# An antibody Fv against bacterial 6-carboxy-5,6,7,8-tetrahydropterin synthase

The starting design was an antibody Fv modelled against a patch of helices and loops on bacterial 6-carboxy-5,6,7,8-tetrahydropterin synthase. All structures and outcomes were computed, with none measured by experiment.

Target sequence: MPWLLKIVDSFGAAHFLRNYRGKCENLHGHNWRVELEVFGDKLDKTGLVLDFKLLKRILKEVLDRLDHRLINEIEPFDKINPSSENIARFIFEEVAGKLPEGVKVHSVTVWESDSACAKYFQE

Starting design: VH: EVQLVQSGAEVKKPGASVKVSCKASGYTSTGPYAHWVRQAPGQGLEWIGYIYRFFGTNTYRRKFQGRVTMTADTSTSTVYMELSSLRSEDTAVYYCARPGGDFQPGTLAYWGQGTLVTVSS VL: DVQVTQSPSSLSASVGDRVTITCRSSQSLLNKKGKNLLSWYLHKPGKAPQLLIYEASNRASGVPDRFSGSGSGTDFTLTISSLQPEDFATYYCQQYHRKPYTFGQGTKVEIK

Backbone model:
């Protein structure tokens, strides 16, 4: 049975949705709350799947690329709409590429407001 | 350790197309970028473009725009480059290349063995 | 497009020599985070290119410490402190600050 590790962070950024029916086409901003879950099935000699300090640094490095920016200017969002769904997948895939062997991303949840989120996850 | 294994050499006539594959295996940062670079005989290295694998978005050098298509099959960890309307000056060794765990998409840490494409009448 | 130009185009040197190759960019390669987005590669005929240096000065994993990179902005240098027989190759700089990414024309290092 694997362990799940969860951390939370945030970033502030602006975006707009191209070809949306008028409303969200206008530039607007969110304080995005991000929940990252990773899993592993093995502990090291100190009883850890992964050091939380390392995990937090990895997530921060990804989020810092979006923070205080217009997301539409940041690849791949210069070509795809920076919806909460696409932002969640972006964070998922970018973190996955930085994790050590034996640890995998389970999910990324991105809250655009206190009442609405998108989650990208792998079964 | 990452290995990038490319498909074999091709001989084509002018006007044809070629599709080169590149499969990744081994432990790796599986970051989203895959690049293609070529070297014609007696010439230096020339960047063709890259694909962001998970969204399928592409960035091509302008001279290849309209003739090159890069695609990805994430289920097999394979990327493809197709070059159409081949000319003799497209004769080159074509390399796939990928960044390491580096945050910058253009650091080409891993390279395939190269695929010779020969275009001759 | 950002042009990168190498000097010299070729050189001959003996084993043990110090070798210096320069790369000049038509635009600054310094990004907002203070990183110089320039790499150096070694390329031998019949083999894939090998990354030596990234971000102007960082040695890639497994690269011997005789290879070093320096410079900032528009002017960059690759130094081989003591040339070895296996260092006979063509060397390329590459900028990755602005698309399209571009390579220098190469410097062929021949051992006397």
């Amino acid at each position: 049975m694997p362990w799940l590790l969860k951390i939370v962070d945030s970033f502030g950024a602006a975006h707009f949705l191209r070809n949306y029916r008028g409303k969200c086409e206008n530039l607007h901003g969110h304080n995005w709350r991000v929940e990252l879950e990773v899993f592993g099935d093995k502990l090291d000699k100190t009883g850890l799947v992964l050091d939380f300090k390392l995990l937090k640094r990895i997530l921060k490095e990804v989020l810092d690329r979006l923070d205080h920016r217009l997301i539409n200017e940041i690849e791949p969002f210069d070509k795809i709409n920076p919806s909460s769904e696409n932002i969640a997948r972006f964070i998922f895939e970018e973190v996955a590429g930085k994790l050590p062997e034996g640890v995998k991303v389970h999910s990324v949840t991105v809250w655009e407001s206190d009442s609405a989120c998108a989650k990208y996850f792998q079964e | 350790e990452v290995q990038l294994v490319q498909s074999g050499a091709e001989v084509k006539k002018p006007g044809a197309s070629v599709k080169v594959s590149c499969k990744a295996s081994g432990y790796t940062s599986t970051g989203p970028y895959a690049h293609w670079v070529r070297q014609a005989p007696g010439q230096g290295l020339e960047w063709i473009g890259y694909i962001y694998r998970f969204f399928g978005t592409n960035t091509y050098r302008r001279k290849f725009q309209g003739r090159v298509t890069m695609t990805a099959d994430t289920s097999t960890s394979t990327v493809y480059m197709e070059l159409s309307s081949l000319r003799s000056e497209d004769t080159a060794v074509y390399y796939c290349a990928r960044p390491g765990g580096d945050f910058q998409p253009g650091t080409l840490a891993y390279w395939g063995q190269g695929t010779l494409v020969t275009v001759s009448s | 497009d950002v042009q990168v130009t190498q000097s010299p185009s070729s050189l001959s040197a003996s084993v043990g020599d110090r070798v210096t190759i320069t790369c000049r960019s038509s635009q600054s390669l310094l990004n907002k985070k203070g990183k110089n987005l320039l790499s150096w590669y070694l390329h031998k005929p019949g083999k894939a290119p090998q990354l030596l240096i990234y971000e102007a000065s960082n040695r890639a994993s497994g690269v011997p410490d005789r290879f070093s990179g320096s410079g900032s902005g528009t002017d960059f240098t690759l130094t081989i402190s003591s040339l070895q027989p296996e260092d006979f190759a063509t060397y390329y700089c590459q900028q990755y600050h602005r698309k399209p990414y571009t390579f220098g024309q190469g410097t062929k290092v021949e051992i006397k």

Numbering runs sequentially along each chain. Binder residues are marked VH or VL, and all others belong to the target.

CDR-H2 made most of the starting contacts, from target Glu75 through to Glu94. CDR-H1 lay against Glu94, Gly97 and Glu101, while VL Lys99 formed a salt bridge with Glu75. Each design was made from, and compared with, the best so far, called the parent.

## CDR-H2 and the surface around Pro76

VH Phe55Met was probably a loss in predicted affinity. The phenylalanine had rested against Pro76, Ile80, Asn86, Arg89 and Phe90, whereas the methionine could not be placed reliably. A flexible chain may cover this partly hydrophobic patch less well than a flat ring.

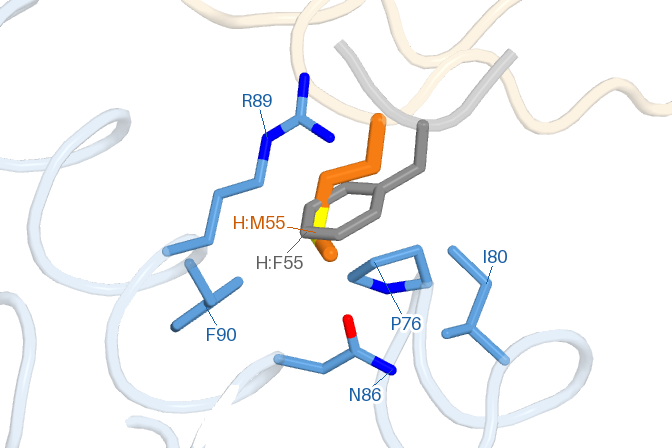
VH Phe55Met is shown with the old side chain in gray, the new one in orange, and target Pro76, Ile80, Asn86, Arg89 and Phe90 in blue. These views use one predicted model apiece and draw its polar contacts as dashes; the text counts only contacts that most of the models share.

VH Tyr52Asn/Phe54Tyr/Asn58Thr left predicted binding about unchanged, and the parent stayed. VH Asn52 only grazed Pro76, giving up the tyrosine's Phe90 packing and Glu94 hydrogen bond. VH Tyr54 still lay on Glu93, and VH Thr58 kept the backbone bond to Lys79. New contacts elsewhere, including a salt bridge from VL Lys33 to Asp64, may have offset the losses.

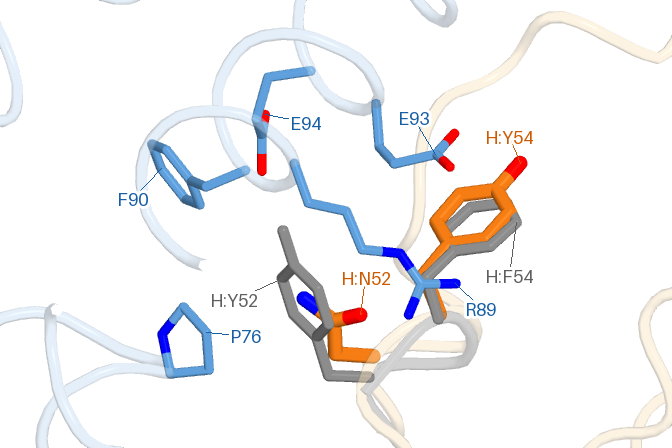
VH Tyr52Asn and Phe54Tyr are shown with target Pro76, Arg89, Phe90, Glu93 and Glu94.

The main point about VH Thr57Gln was that it greatly weakened the modelled interaction. Threonine had packed against Lys79, and no dependable arrangement emerged for glutamine. The site may prefer a short side chain, though the contacts could not establish that.

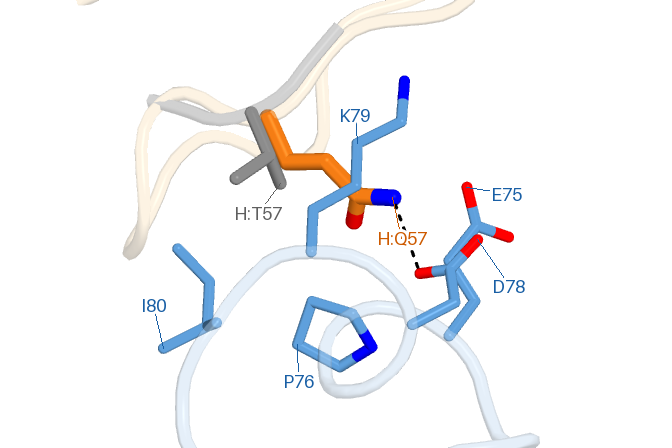
VH Thr57Gln is shown near target Glu75, Pro76, Asp78, Lys79 and Ile80.

With VH Tyr50Asn/Tyr52Val/Phe55Met, the Fv was predicted to bind less tightly. VH Asn50 kept a hydrogen bond to Glu75 but lacked the ring's packing. VH Val52 met Glu75 and Pro76 without reaching Phe90 or Glu94, and VH Met55 lost Arg89 and Phe90. Removing so much aromatic surface plausibly hurt, but the cost could not be divided among the mutations.

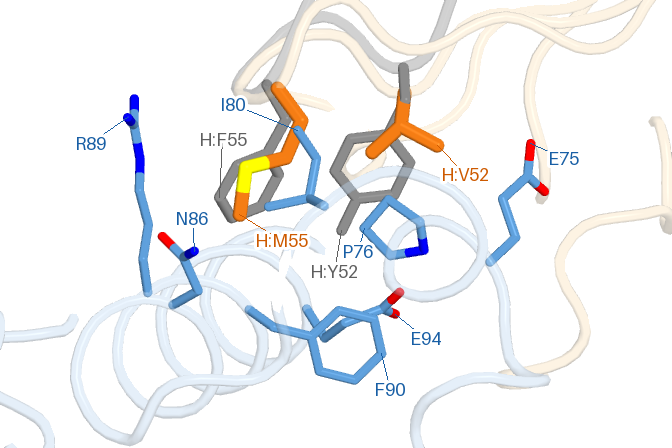
VH Tyr52Val and Phe55Met are shown with target residues including Glu75, Pro76, Ile80 and Phe90.

VH Phe55Ile read as a large loss in predicted affinity. The ring's contacts around Ile80 and Phe90 gave way to an uncertain placement. Since isoleucine is also hydrophobic, the patch seemed to need the right shape as well as a nonpolar partner.

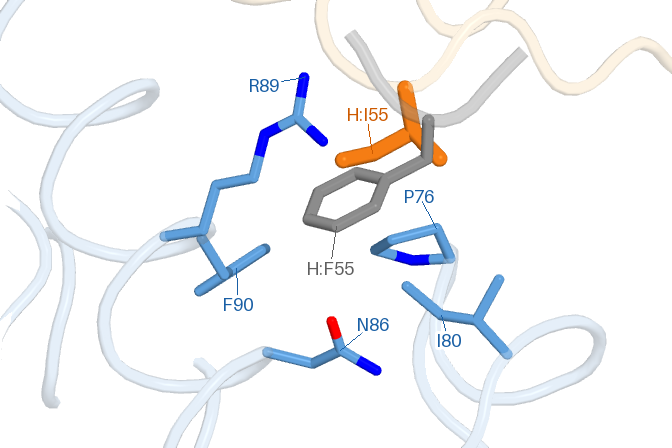
VH Phe55Ile is shown among target Pro76, Ile80, Asn86, Arg89 and Phe90.

## CDR-H1 and CDR-H3 near Glu94 and Lys98

VH Ser29Lys strengthened predicted binding, and this design became the parent. In CDR-H1, the serine's hydrogen bond to the Gly97 backbone was replaced by packing against Lys98. Elsewhere, VH Tyr33 gained packing and a hydrogen bond at Glu75, while VH Thr59 lost its bond there. Lysine's longer reach may have helped despite the like charge of its neighbour.

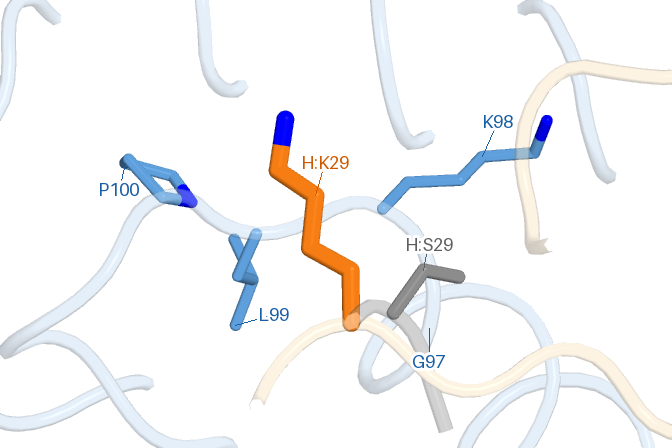
VH Ser29Lys is shown beside target Gly97, Lys98, Leu99 and Pro100.

As for VH Asp102Asn, it left the computed interaction essentially alone and was not kept. The CDR-H3 aspartate had no persistent target contact, and asparagine merely brushed Lys98. Charge at this peripheral position seemed to matter little.

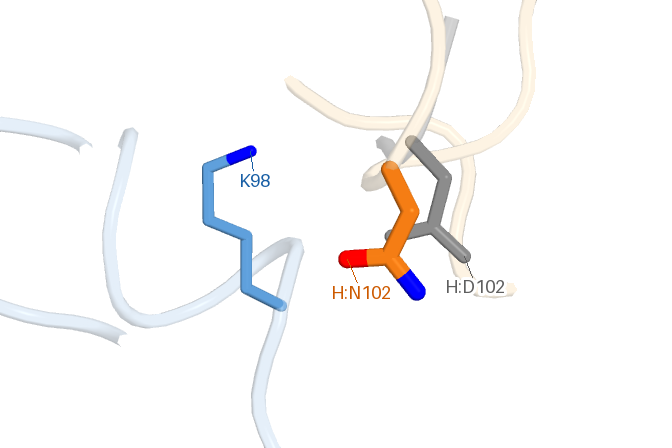
VH Asp102Asn is shown with target Lys98.

With VH Pro32Ser, the Fv appeared to bind more tightly in the model, and the mutation joined VH Lys29 in the parent. Proline had leaned on Glu94, whereas serine hydrogen-bonded to it. A small donor suits a carboxylate, which plausibly explained the gain in this background.

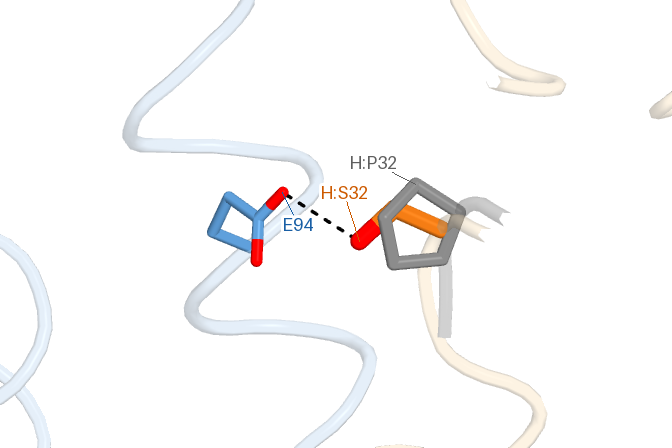
VH Pro32Ser is shown with target Glu94.

## CDR-H1 and CDR-H2 across the helical face

VH Lys29Val/Tyr50Leu/Thr57Phe came out as a large loss in predicted affinity. In the parent, VH Lys29 had contacted Lys98, VH Tyr50 had hydrogen-bonded to Glu75, and VH Thr57 had sat against Lys79 and Ile80. None of the replacements could be positioned with confidence. Nonpolar groups may suit these charged surroundings poorly, but no single mutation could be blamed.

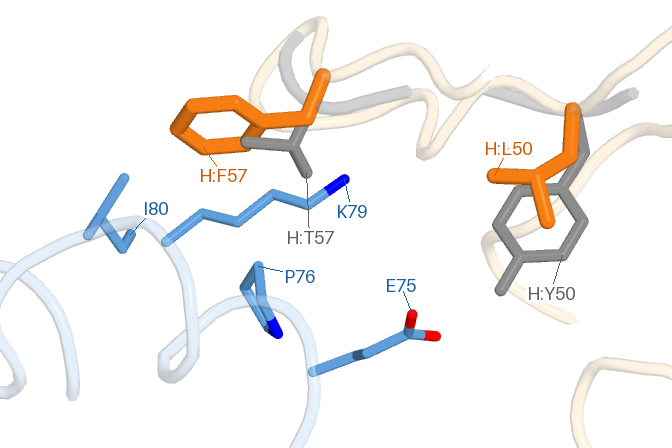
VH Tyr50Leu and Thr57Phe are shown with target Glu75, Pro76, Lys79 and Ile80.

VH Thr30Arg/Tyr52Ile/Phe54Gln weakened predicted binding. VH Arg30 skimmed Gly97 as threonine had, and VH Gln54 preserved the Arg89 backbone bond and Glu93 packing. VH Ile52 lay against Glu75 and Pro76 but lost Phe90 and Glu94. Neighbouring VH Phe55 and VH Thr57 also shed some packing, which may have outweighed the polar contacts regained at Glu75.

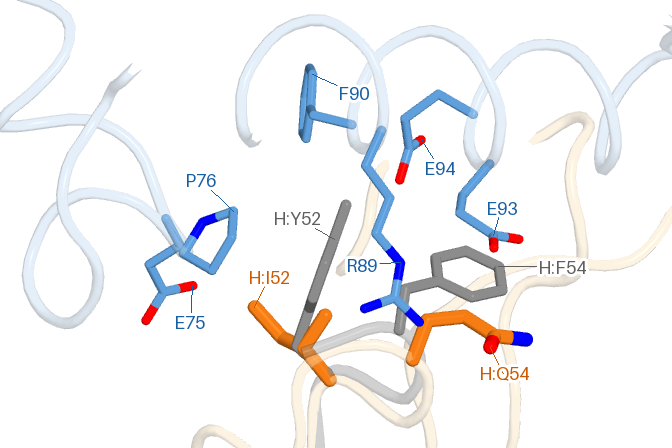
VH Tyr52Ile and Phe54Gln are shown with target residues including Pro76, Phe90, Glu93 and Glu94.

The point to note about VH Tyr52Phe was that it left the modelled interaction much as it was, so the parent stayed. The ring still covered Pro76 and Phe90, while the Glu94 hydrogen bond disappeared with the hydroxyl. That bond therefore seemed dispensable.

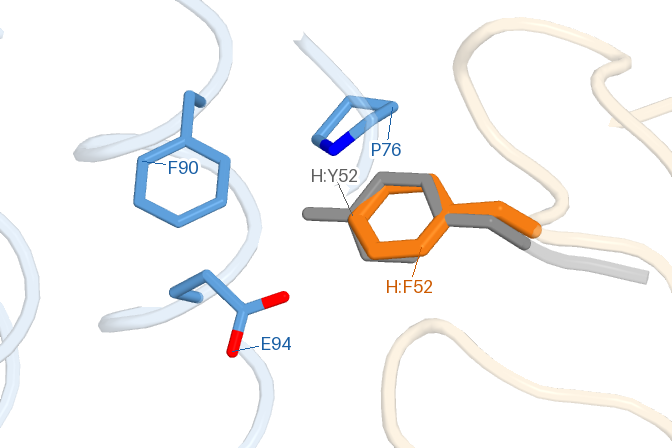
VH Tyr52Phe is shown with target Pro76, Phe90 and Glu94.

With VH Phe55Arg, the Fv was predicted to bind far less tightly. Arginine had no reliable placement where the ring had nestled against Pro76, Ile80 and Phe90. A positive charge would probably be costly among these nonpolar residues, especially beside Arg89.

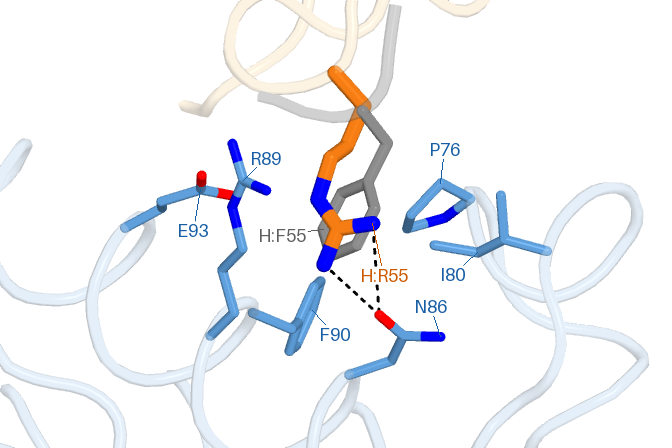
VH Phe55Arg is shown among target Pro76, Ile80, Asn86, Arg89, Phe90 and Glu93.

VH Ser32Leu amounted to a large drop in computed affinity. Leucine exchanged the Glu94 hydrogen bond for packing against Glu93 and Glu94, and VL Lys99 regained its Glu75 salt bridge. A bulky hydrocarbon may have crowded the acidic pair and screened it from water.

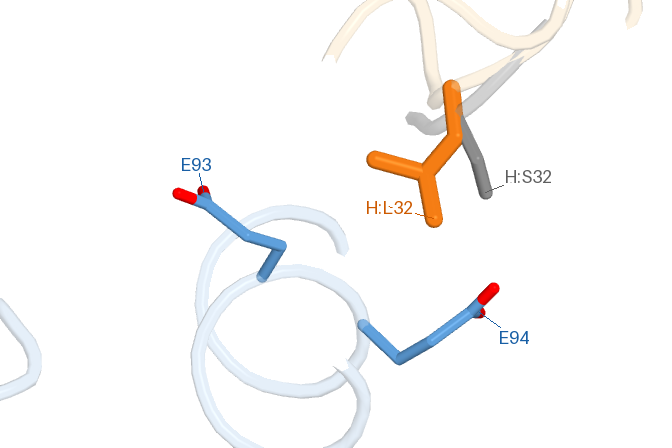
VH Ser32Leu is shown beside target Glu93 and Glu94.

## The Glu93 and Lys79 edges and the surrounding CDRs

VH Phe54Tyr/Asn58Thr/Gln104Phe left predicted binding roughly unchanged and was not carried forward. VH Tyr54 added a hydrogen bond to the Glu93 backbone and packing against Glu94. VH Thr58 kept the backbone bond to Lys79, and VH position 104 made no lasting contact before or after. The contacts did not explain why these additions brought no gain.

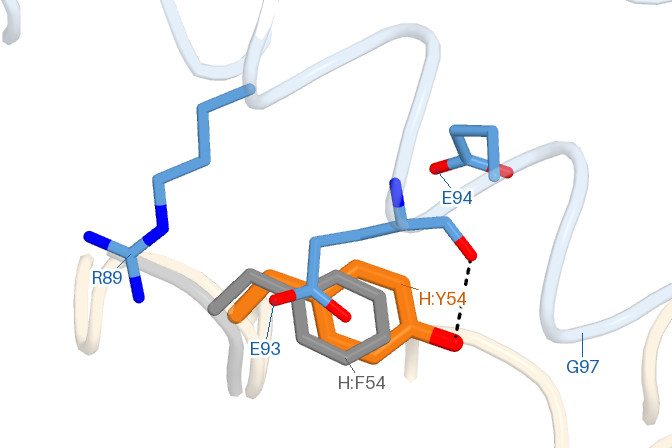
VH Phe54Tyr is shown with target Arg89, Glu93, Glu94 and Gly97.

Taken alone, VH Asn58Thr made no real difference to the computed interaction, and the parent again stayed. Both residues bonded to Lys79 through their backbone, which presumably made the side chain swap unimportant.

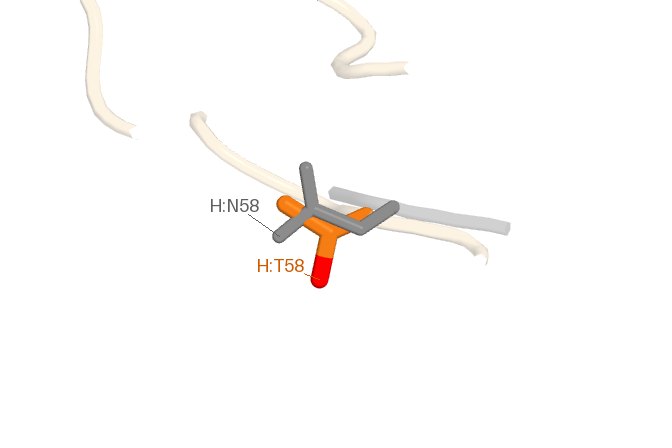
VH Asn58Thr is shown with no target residue close enough to be drawn.

With VH Ser32Pro/Phe54Tyr/Asp102Asn, the Fv was predicted to bind more tightly, and all three mutations were kept. VH Tyr54 extended its packing to Glu94, the restored VH Pro32 only grazed that residue, and VH Asn102 had no stable contact. The serine's hydrogen bond was lost, as were contacts from VH Lys29 and VH Gly101 to Lys98 and from VH Tyr52 to Phe90. These changes did not readily explain the gain, which could be credited only to the combination.

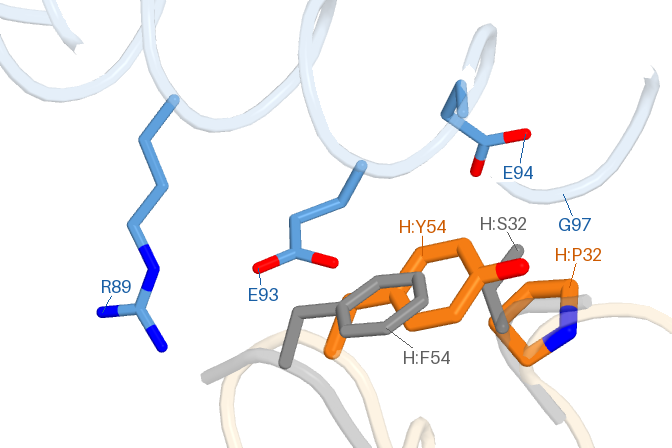
VH Ser32Pro and Phe54Tyr are shown with target Arg89, Glu93, Glu94 and Gly97.

## The whole interface

That last design was the best overall. It differed from the start by VH Ser29Lys/Phe54Tyr/Asp102Asn and was predicted to bind far better, with a confidently modelled interface.

Final design: VH: EVQLVQSGAEVKKPGASVKVSCKASGYTKTGPYAHWVRQAPGQGLEWIGYIYRYFGTNTYRRKFQGRVTMTADTSTSTVYMELSSLRSEDTAVYYCARPGGNFQPGTLAYWGQGTLVTVSS VL: DVQVTQSPSSLSASVGDRVTITCRSSQSLLNKKGKNLLSWYLHKPGKAPQLLIYEASNRASGVPDRFSGSGSGTDFTLTISSLQPEDFATYYCQQYHRKPYTFGQGTKVEIK

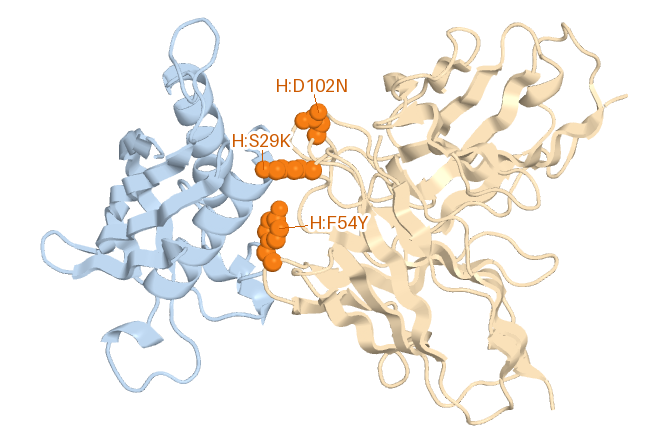
The final complex is shown with the target in pale blue, the binder in pale orange, and side chains that differ from the start as orange spheres.

The predictions favored an interface built on CDR-H2, most clearly phenylalanine at VH 55 against Pro76, Ile80, Asn86, Arg89 and Phe90, and a compact threonine at VH 57 against Lys79 and Ile80. Around them, VH Tyr33 and VH Tyr50 hydrogen-bonded to Glu75, VH Thr59 bonded to Lys79, and VH Tyr54 covered Glu93 and Glu94. Either tyrosine or phenylalanine served at VH 52. Asparagine there was tolerated in one combination, while the combinations containing valine or isoleucine fared worse.

In CDR-H1, the models favored lysine at VH 29, which ultimately hydrogen-bonded to the backbone of Ala96 and Leu99, and a small residue at VH 32, serine or proline depending on the background. They argued against aliphatic or positively charged replacements at VH 55, longer side chains at VH 57, and hydrophobic bulk at VH 32 beside the target's acidic pair.